The target is a bacterial DUF1844 domain-containing protein.

Target sequence: MPEVTFPAFIMSLNTSVLYHLGEIGDPATGRREPDFDLARHAIDTLVLLEQKTRGNLDKDEEELLKNIIYDVKLRFVTAVKR

Starting minibinder: MSEIAQLLELLSINERILSSMYRKAVEQEGEDSSEAKNLKKFIDFTLADMEEIKQELAREEAEEENQ

Backbone model:
Amino acid sequence: MPEVTFPAFIMSLNTSVLYHLGEIGDPATGRREPDFDLARHAIDTLVLLEQKTRGNLDKDEEELLKNIIYDVKLRFVTAVKR
Amino acid sequence: MSEIAQLLELLSINERILSSMYRKAVEQEGEDSSEAKNLKKFIDFTLADMEEIKQELAREEAEEENQ
């Protein structure tokens, strides 16, 4: 049973965004099923997390979270324009 | 820098951060610890994602040269 850690939580949200953008497929079937509302919801969750943890993260945690948020926002904008 | 190249750079930074976290976890708890194993999975996921993005960038550059 994997431990709940901050990097694990961030990466699970990151994976959720990529899945809902259609960037990765279902692990069982490989099919890509985009749902941009759910992708946006996962992005908003990451943004909320950053706001609520500000000042409480070590340097690696802060950089990881900020870079992931920027990454998924860029992917979202690109995916919506297709 | 294209959006695809920018994504690759962001993923490279994330891989370096995750690798730093991994090395610390191995030193503190050992490579068989739950945290080290999870970080290894995140690194592997990131590397696979980077590889897909590299292939996308190569396709984009090849198409531009043919136009």
């Amino acid at each position: 049973m994997p431990e709940v850690t901050f990097p694990a939580f961030i990466m699970s949200l990151n994976t959720s965004v990529l899945y809902h953008l259609g960037e990765i497929g279902d692990p069982a079937t490989g099919r890509r099923e985009p749902d941009f509302d759910l992708a946006r919801h996962a992005i908003d969750t990451l943004v909320l997390l950053e706001q609520k943890t500000r000042g409480n993260l070590d340097k690696d945690e802060e950089e990881l979270l900020k870079n992931i948020i920027y990454d998924v926002k860029l992917r979202f904008v690109t995916a919506v324009k297709r | 820098m294209s959006e695809i190249a920018q994504l690759l750079e962001l993923l490279s930074i994330n891989e370096r951060i995750l690798s730093s976290m991994y090395r610390k976890a191995v030193e503190q708890e050992g490579e068989d610890s739950s945290e080290a194993k999870n970080l290894k999975k995140f690194i592997d996921f990131t590397l696979a994602d980077m590889e897909e993005i590299k292939q996308e960038l190569a396709r984009e550059e090849a198409e531009e040269e043919n136009q």

All structures and binding effects here are computed, not measured in a laboratory.

The first trial is S20→R in the binder's first helix, where the serine hydrogen-bonds to target D60. Bearing this swap, the binder is predicted to bind more strongly and becomes the running best. The arginine forms salt bridges with target D60 and E63, so its reach and charge probably suit this acidic patch. Elsewhere, binder E3 gains a salt bridge to target K81.

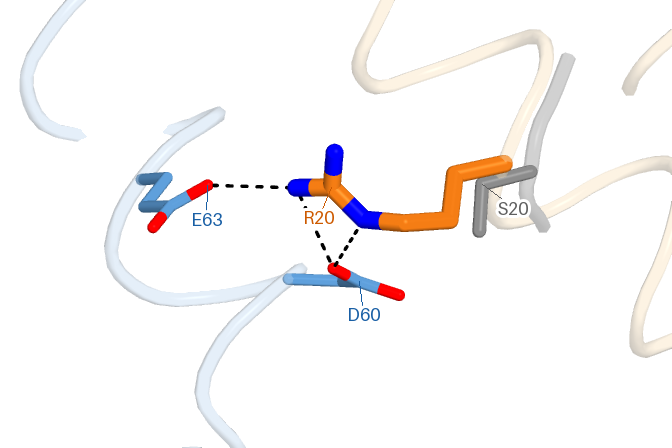
S20→R beside target D60 and E63, with the old side chain gray, the new one orange and target residues blue. The close-ups each come from a single predicted structure, whose polar contacts are dashed; the text follows the consensus of the predictions, so the two can differ.

F42→L alters a second-helix ring that rests against target A8 and M11. In the modelled complex this reduces affinity, so F42 stays. The leucine cannot be placed reliably, but it may be too small to cover the same nonpolar surface.

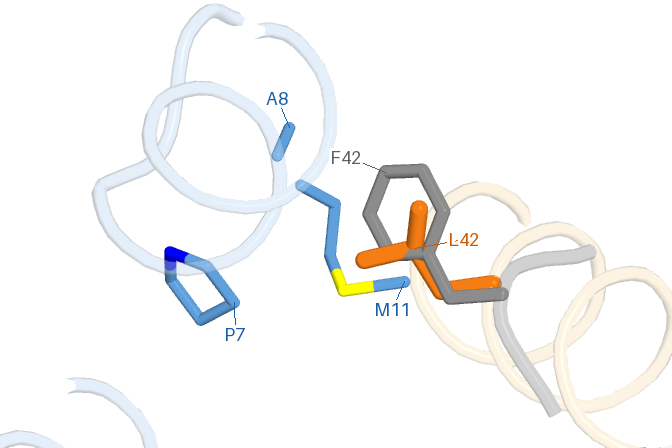
F42→L with target P7, A8 and M11.

L10→N/N14→I changes neighboring turns of the first helix. L10 lies against target Y70 and D71, while N14 only grazes target L64, N67, I68 and D71. With both in place, predicted binding rises, and the pair is kept. N10 retains the Y70 contact and hydrogen-bonds to the backbone of target N67, while I14 settles against N67 and I68. Binder Q6 also trades contact with target L74 for a hydrogen bond to Y70. Polar and nonpolar groups seem better matched, though neither swap can be credited alone.

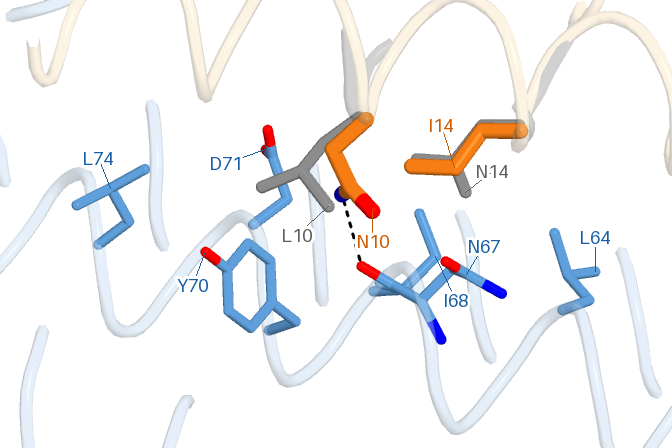
L10→N/N14→I among target L64, N67, I68, Y70, D71 and L74.

In L11→F/L39→A, the first leucine brushes target D71 and R75, and the other, on the second helix, meets target P7. The calculations suggest much poorer binding, and both leucines stay. Neither new side chain has a dependable position, so crowding by the ring and lost packing at P7 are only guesses.

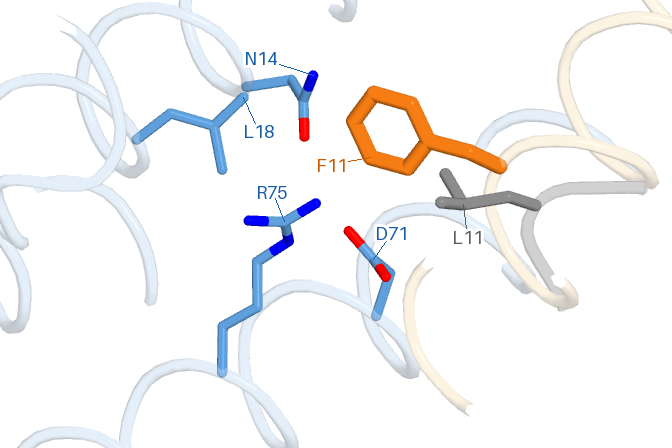
L11→F with target N14, L18, D71 and R75.

I14→M/F45→Y replaces the isoleucine against target N67 and I68 and a second-helix ring against target L18. Bearing these swaps, the binder is expected to bind less strongly, so they are dropped. The old contacts persist, with M14 also reaching target D71 and Y45 reaching target I24. These broader contacts do not explain the loss.

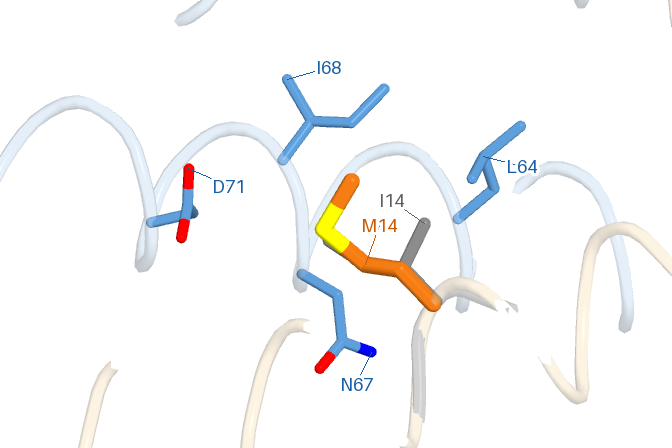
I14→M with target L64, N67, I68 and D71.

R20→K/F45→I changes the arginine bridging target D60 and E63, along with the ring on target L18. For the complex, this is computed to reduce affinity, and the running best stands. K20 pairs with D60 alone, and I45 makes no lasting contact with the target. Either shorter side chain could be responsible.

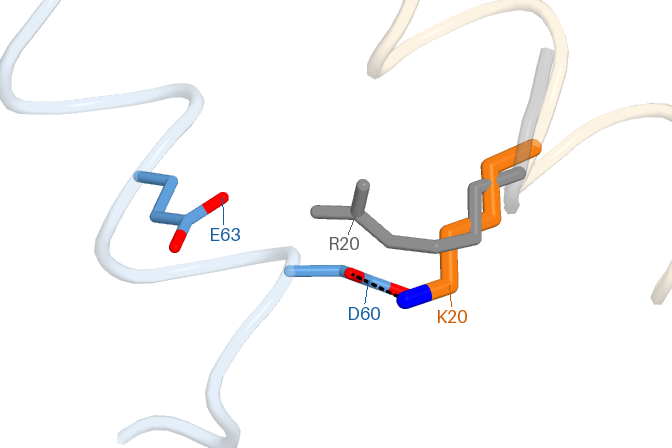
R20→K beside target D60 and E63.

Q6→K replaces a first-helix glutamine that hydrogen-bonds to target Y70. With lysine in place, predicted binding rises, and the swap is carried forward. K6 only skims target Y70 and L74, so direct contacts do not account for the gain. Added positive charge near a rather acidic target helix is one possibility.

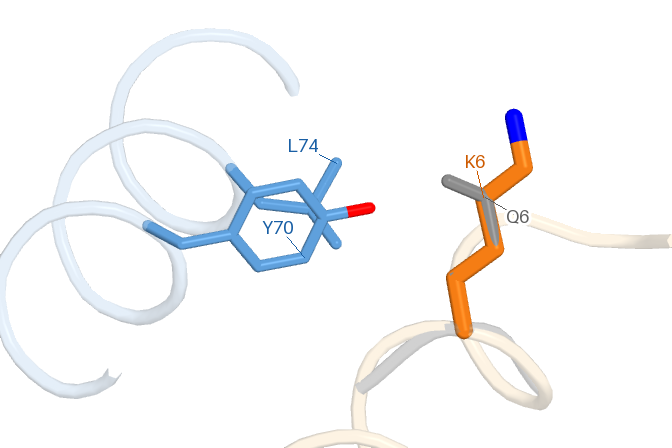
Q6→K beside target Y70 and L74.

K6→R/L7→S/I14→L takes in that loosely placed lysine, a leucine lying against target L74 and R75, and the isoleucine on target N67 and I68. Modelling suggests far poorer binding, and none is kept. R6 remains peripheral, S7 hardly reaches the target, and L14 holds I68 but loses N67. Binder M21 also loses target E61. Removing the leucine's nonpolar bulk at position 7 is a plausible cause, though the trial does not isolate it.

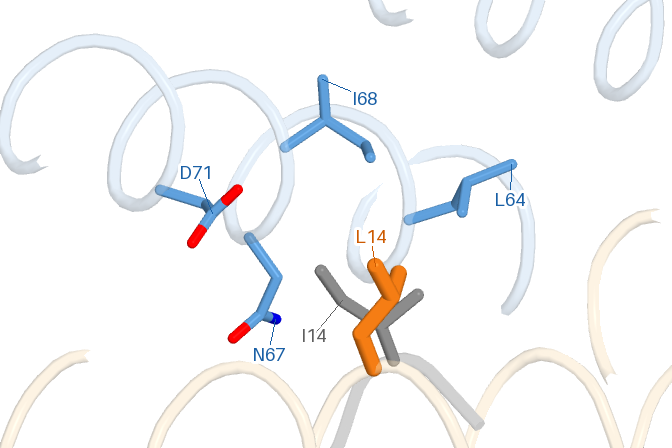
I14→L with target L64, N67, I68 and D71.

R20→S/E29→K returns the arginine on target D60 and E63 to serine and reverses the charge of a first-helix glutamate with no stable target partner. So altered, the binder is predicted to bind about as strongly, and the running best is unchanged. S20 hydrogen-bonds to D60, while K29 forms a salt bridge with target E3. Since arginine outperforms serine in the first trial, the new bridge may be offsetting its loss.

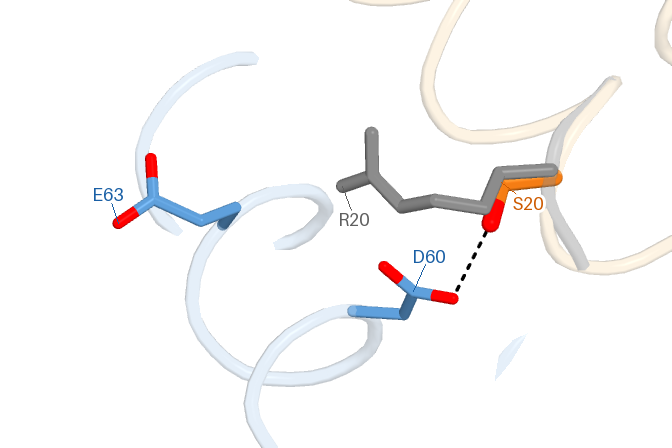
R20→S beside target D60 and E63.

R20→H/L39→P changes the same bridging arginine and a leucine that now only grazes target P7. In the modelled complex the pair lowers affinity and is discarded. H20 hydrogen-bonds to target D60 without the salt bridges, and P39 has no persistent contact. Binder E35 also sits near the like-charged target E3, and binder M21 loses target E61. Poorer charge pairing and a proline disturbing the helix could both contribute.

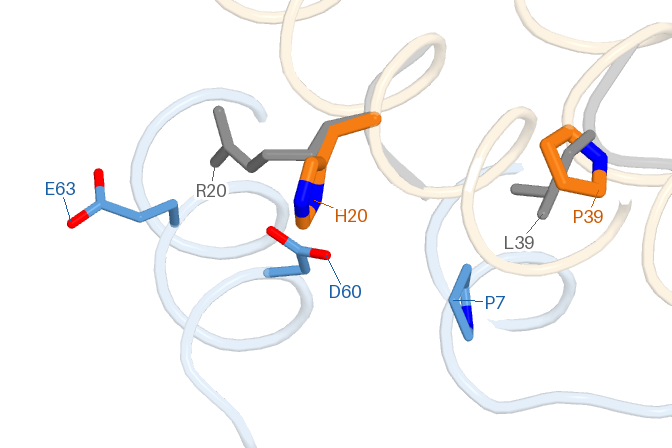
R20→H/L39→P with target P7, D60 and E63.

K6→R/E52→D involves the lysine skimming target Y70 and L74 and a second-helix glutamate that has no regular partner in the running best. With these in place, computed binding stays about level, and neither is adopted. R6 is just as peripheral and D52 just as unengaged, as seems reasonable for charge-preserving swaps at the margins.

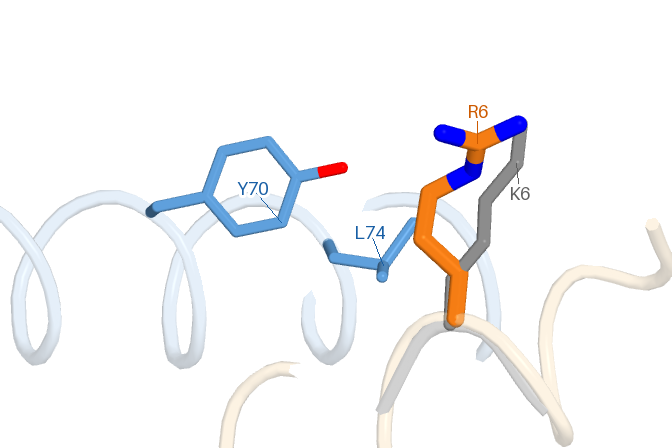
K6→R beside target Y70 and L74.

E3→D/I53→T/E65→A spans both helices. Binder E3 leans on target L74, I53 brushes target R75, and E65 has no settled contact. The prediction suggests better binding, and all three join the running best. D3 still meets L74, T53 still brushes R75, and A65 remains unengaged, so the contacts reveal neither the reason nor which swap matters.

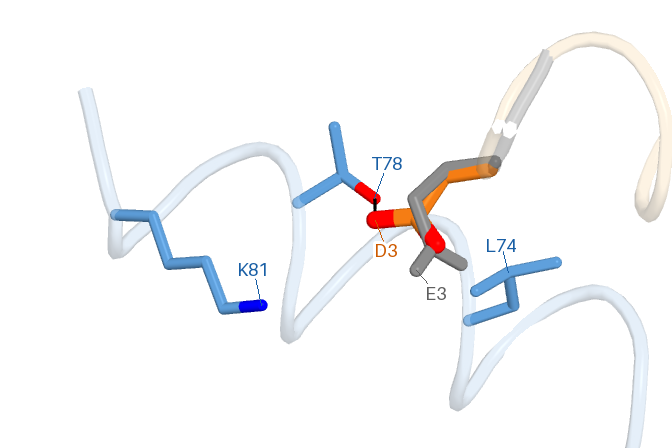
E3→D with target L74, T78 and K81.

I17→T/D49→R replaces a first-helix isoleucine against target E63 and L64 and a second-helix aspartate salt-bridged to target R75. Bearing both, the binder is predicted to bind more strongly, and they are kept. T17 preserves the packing, extends it to target D60 and hydrogen-bonds to E63. R49 lies along target L18 and pairs with target E23, although it is close to the positive R75. Together, the new interactions apparently outweigh that repulsion and the lost bridge.

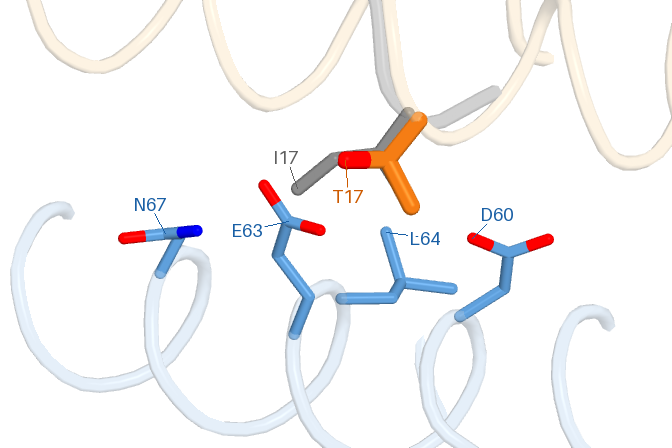
I17→T with target D60, E63, L64 and N67.

N38→Q lengthens a second-helix amide that scarcely reaches target E3. For the complex, the swap is computed to be roughly affinity-neutral, so N38 stays. Q38 hydrogen-bonds to target T5 and the backbone of target E3, but these bonds may do little more than replace those to water.

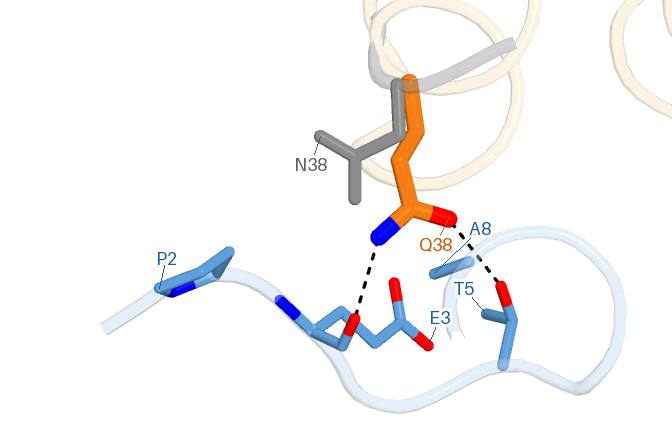
N38→Q with target P2, E3, T5 and A8.

R49→W removes the arginine that lies on target L18 and pairs with E23 near R75. With tryptophan in place, predicted binding falls, and R49 is retained. The ring spreads over target L18, E23, I24 and R75 but cannot form the salt bridge, which suggests that charge pairing is worth more here than broad coverage.

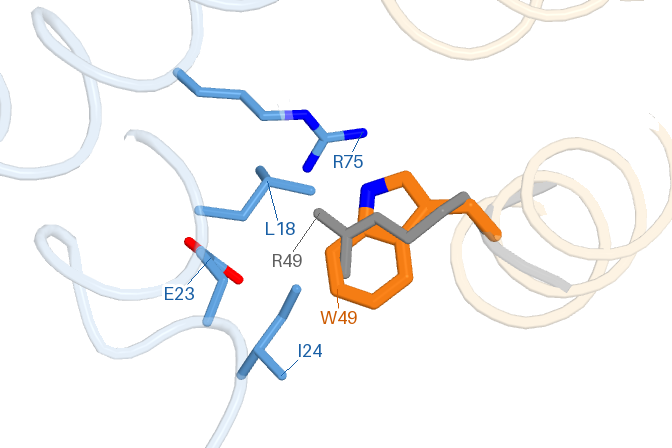
R49→W with target L18, E23, I24 and R75.

L11→W enlarges the first-helix leucine in glancing contact with target D71 and R75. The calculations point to much poorer binding, so L11 stays. W11 presses against D71 and hydrogen-bonds to it. Binder D3 and K6 gain contacts with target T78 and L74 respectively, while binder R49 loses its packing against target L18. The bulky ring may shift how the helices sit, which would also fit the earlier trial containing L11→F.

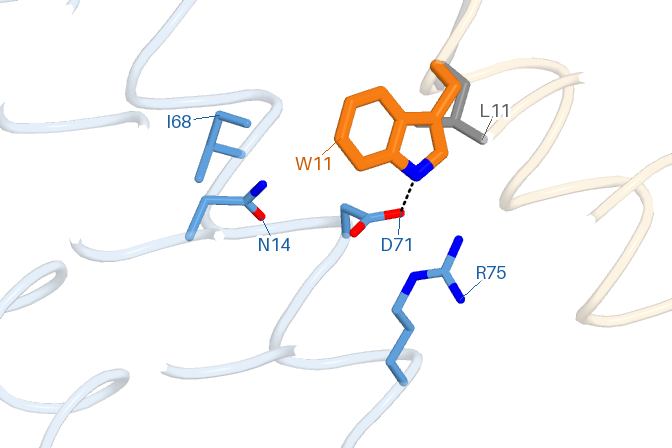
L11→W with target N14, I68, D71 and R75.

The best design overall carries E3→D/Q6→K/L10→N/N14→I/I17→T/S20→R/D49→R/I53→T/E65→A. It is predicted to bind far better than the starting design, and its interface is modelled with confidence.

Final sequence: MSDIAKLLENLSIIERTLSRMYRKAVEQEGEDSSEAKNLKKFIDFTLARMEETKQELAREEAEEANQ

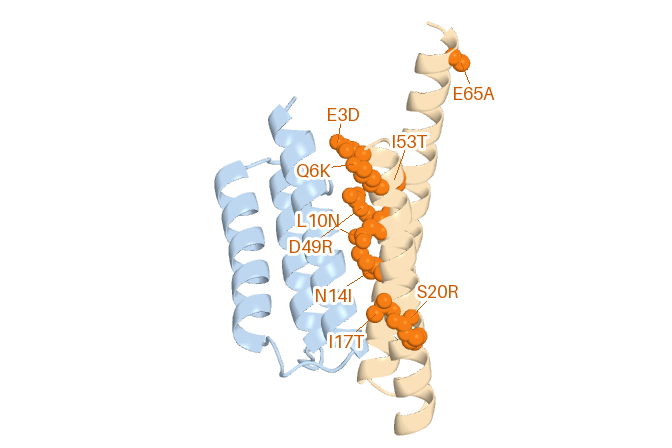
The whole final complex, with the target pale blue, the binder pale orange and side chains that differ from the start as orange spheres.

Against this target, the predictions favor a nonpolar core flanked by well-matched polar groups. On the binder's first helix, L7 covers target D71, L74 and R75, I14 meets target N67 and I68, and binder L18 and M21 gather around target L64. On the second, phenylalanine appears to suit position 42, against target P7, A8 and M11, and position 45, against target L18, although only 42 is tested alone.

The acidic patch at target D60 and E63 favors arginine at binder position 20, accompanied by K24 and a small hydrogen-bonding threonine at 17. An amide at 10 fits beside target N67 and Y70, and arginine at 49 reaches target E23. The choices at 10, 14 and 17 rest on combined swaps, and lysine is preferred to glutamine at 6 without a clear contact to explain it.

The predictions argue against large rings at 11, tryptophan at 49 and leucine at 42, and less directly against serine at 7 and alanine or proline at 39. Extra contacts alone do not reliably improve predicted binding.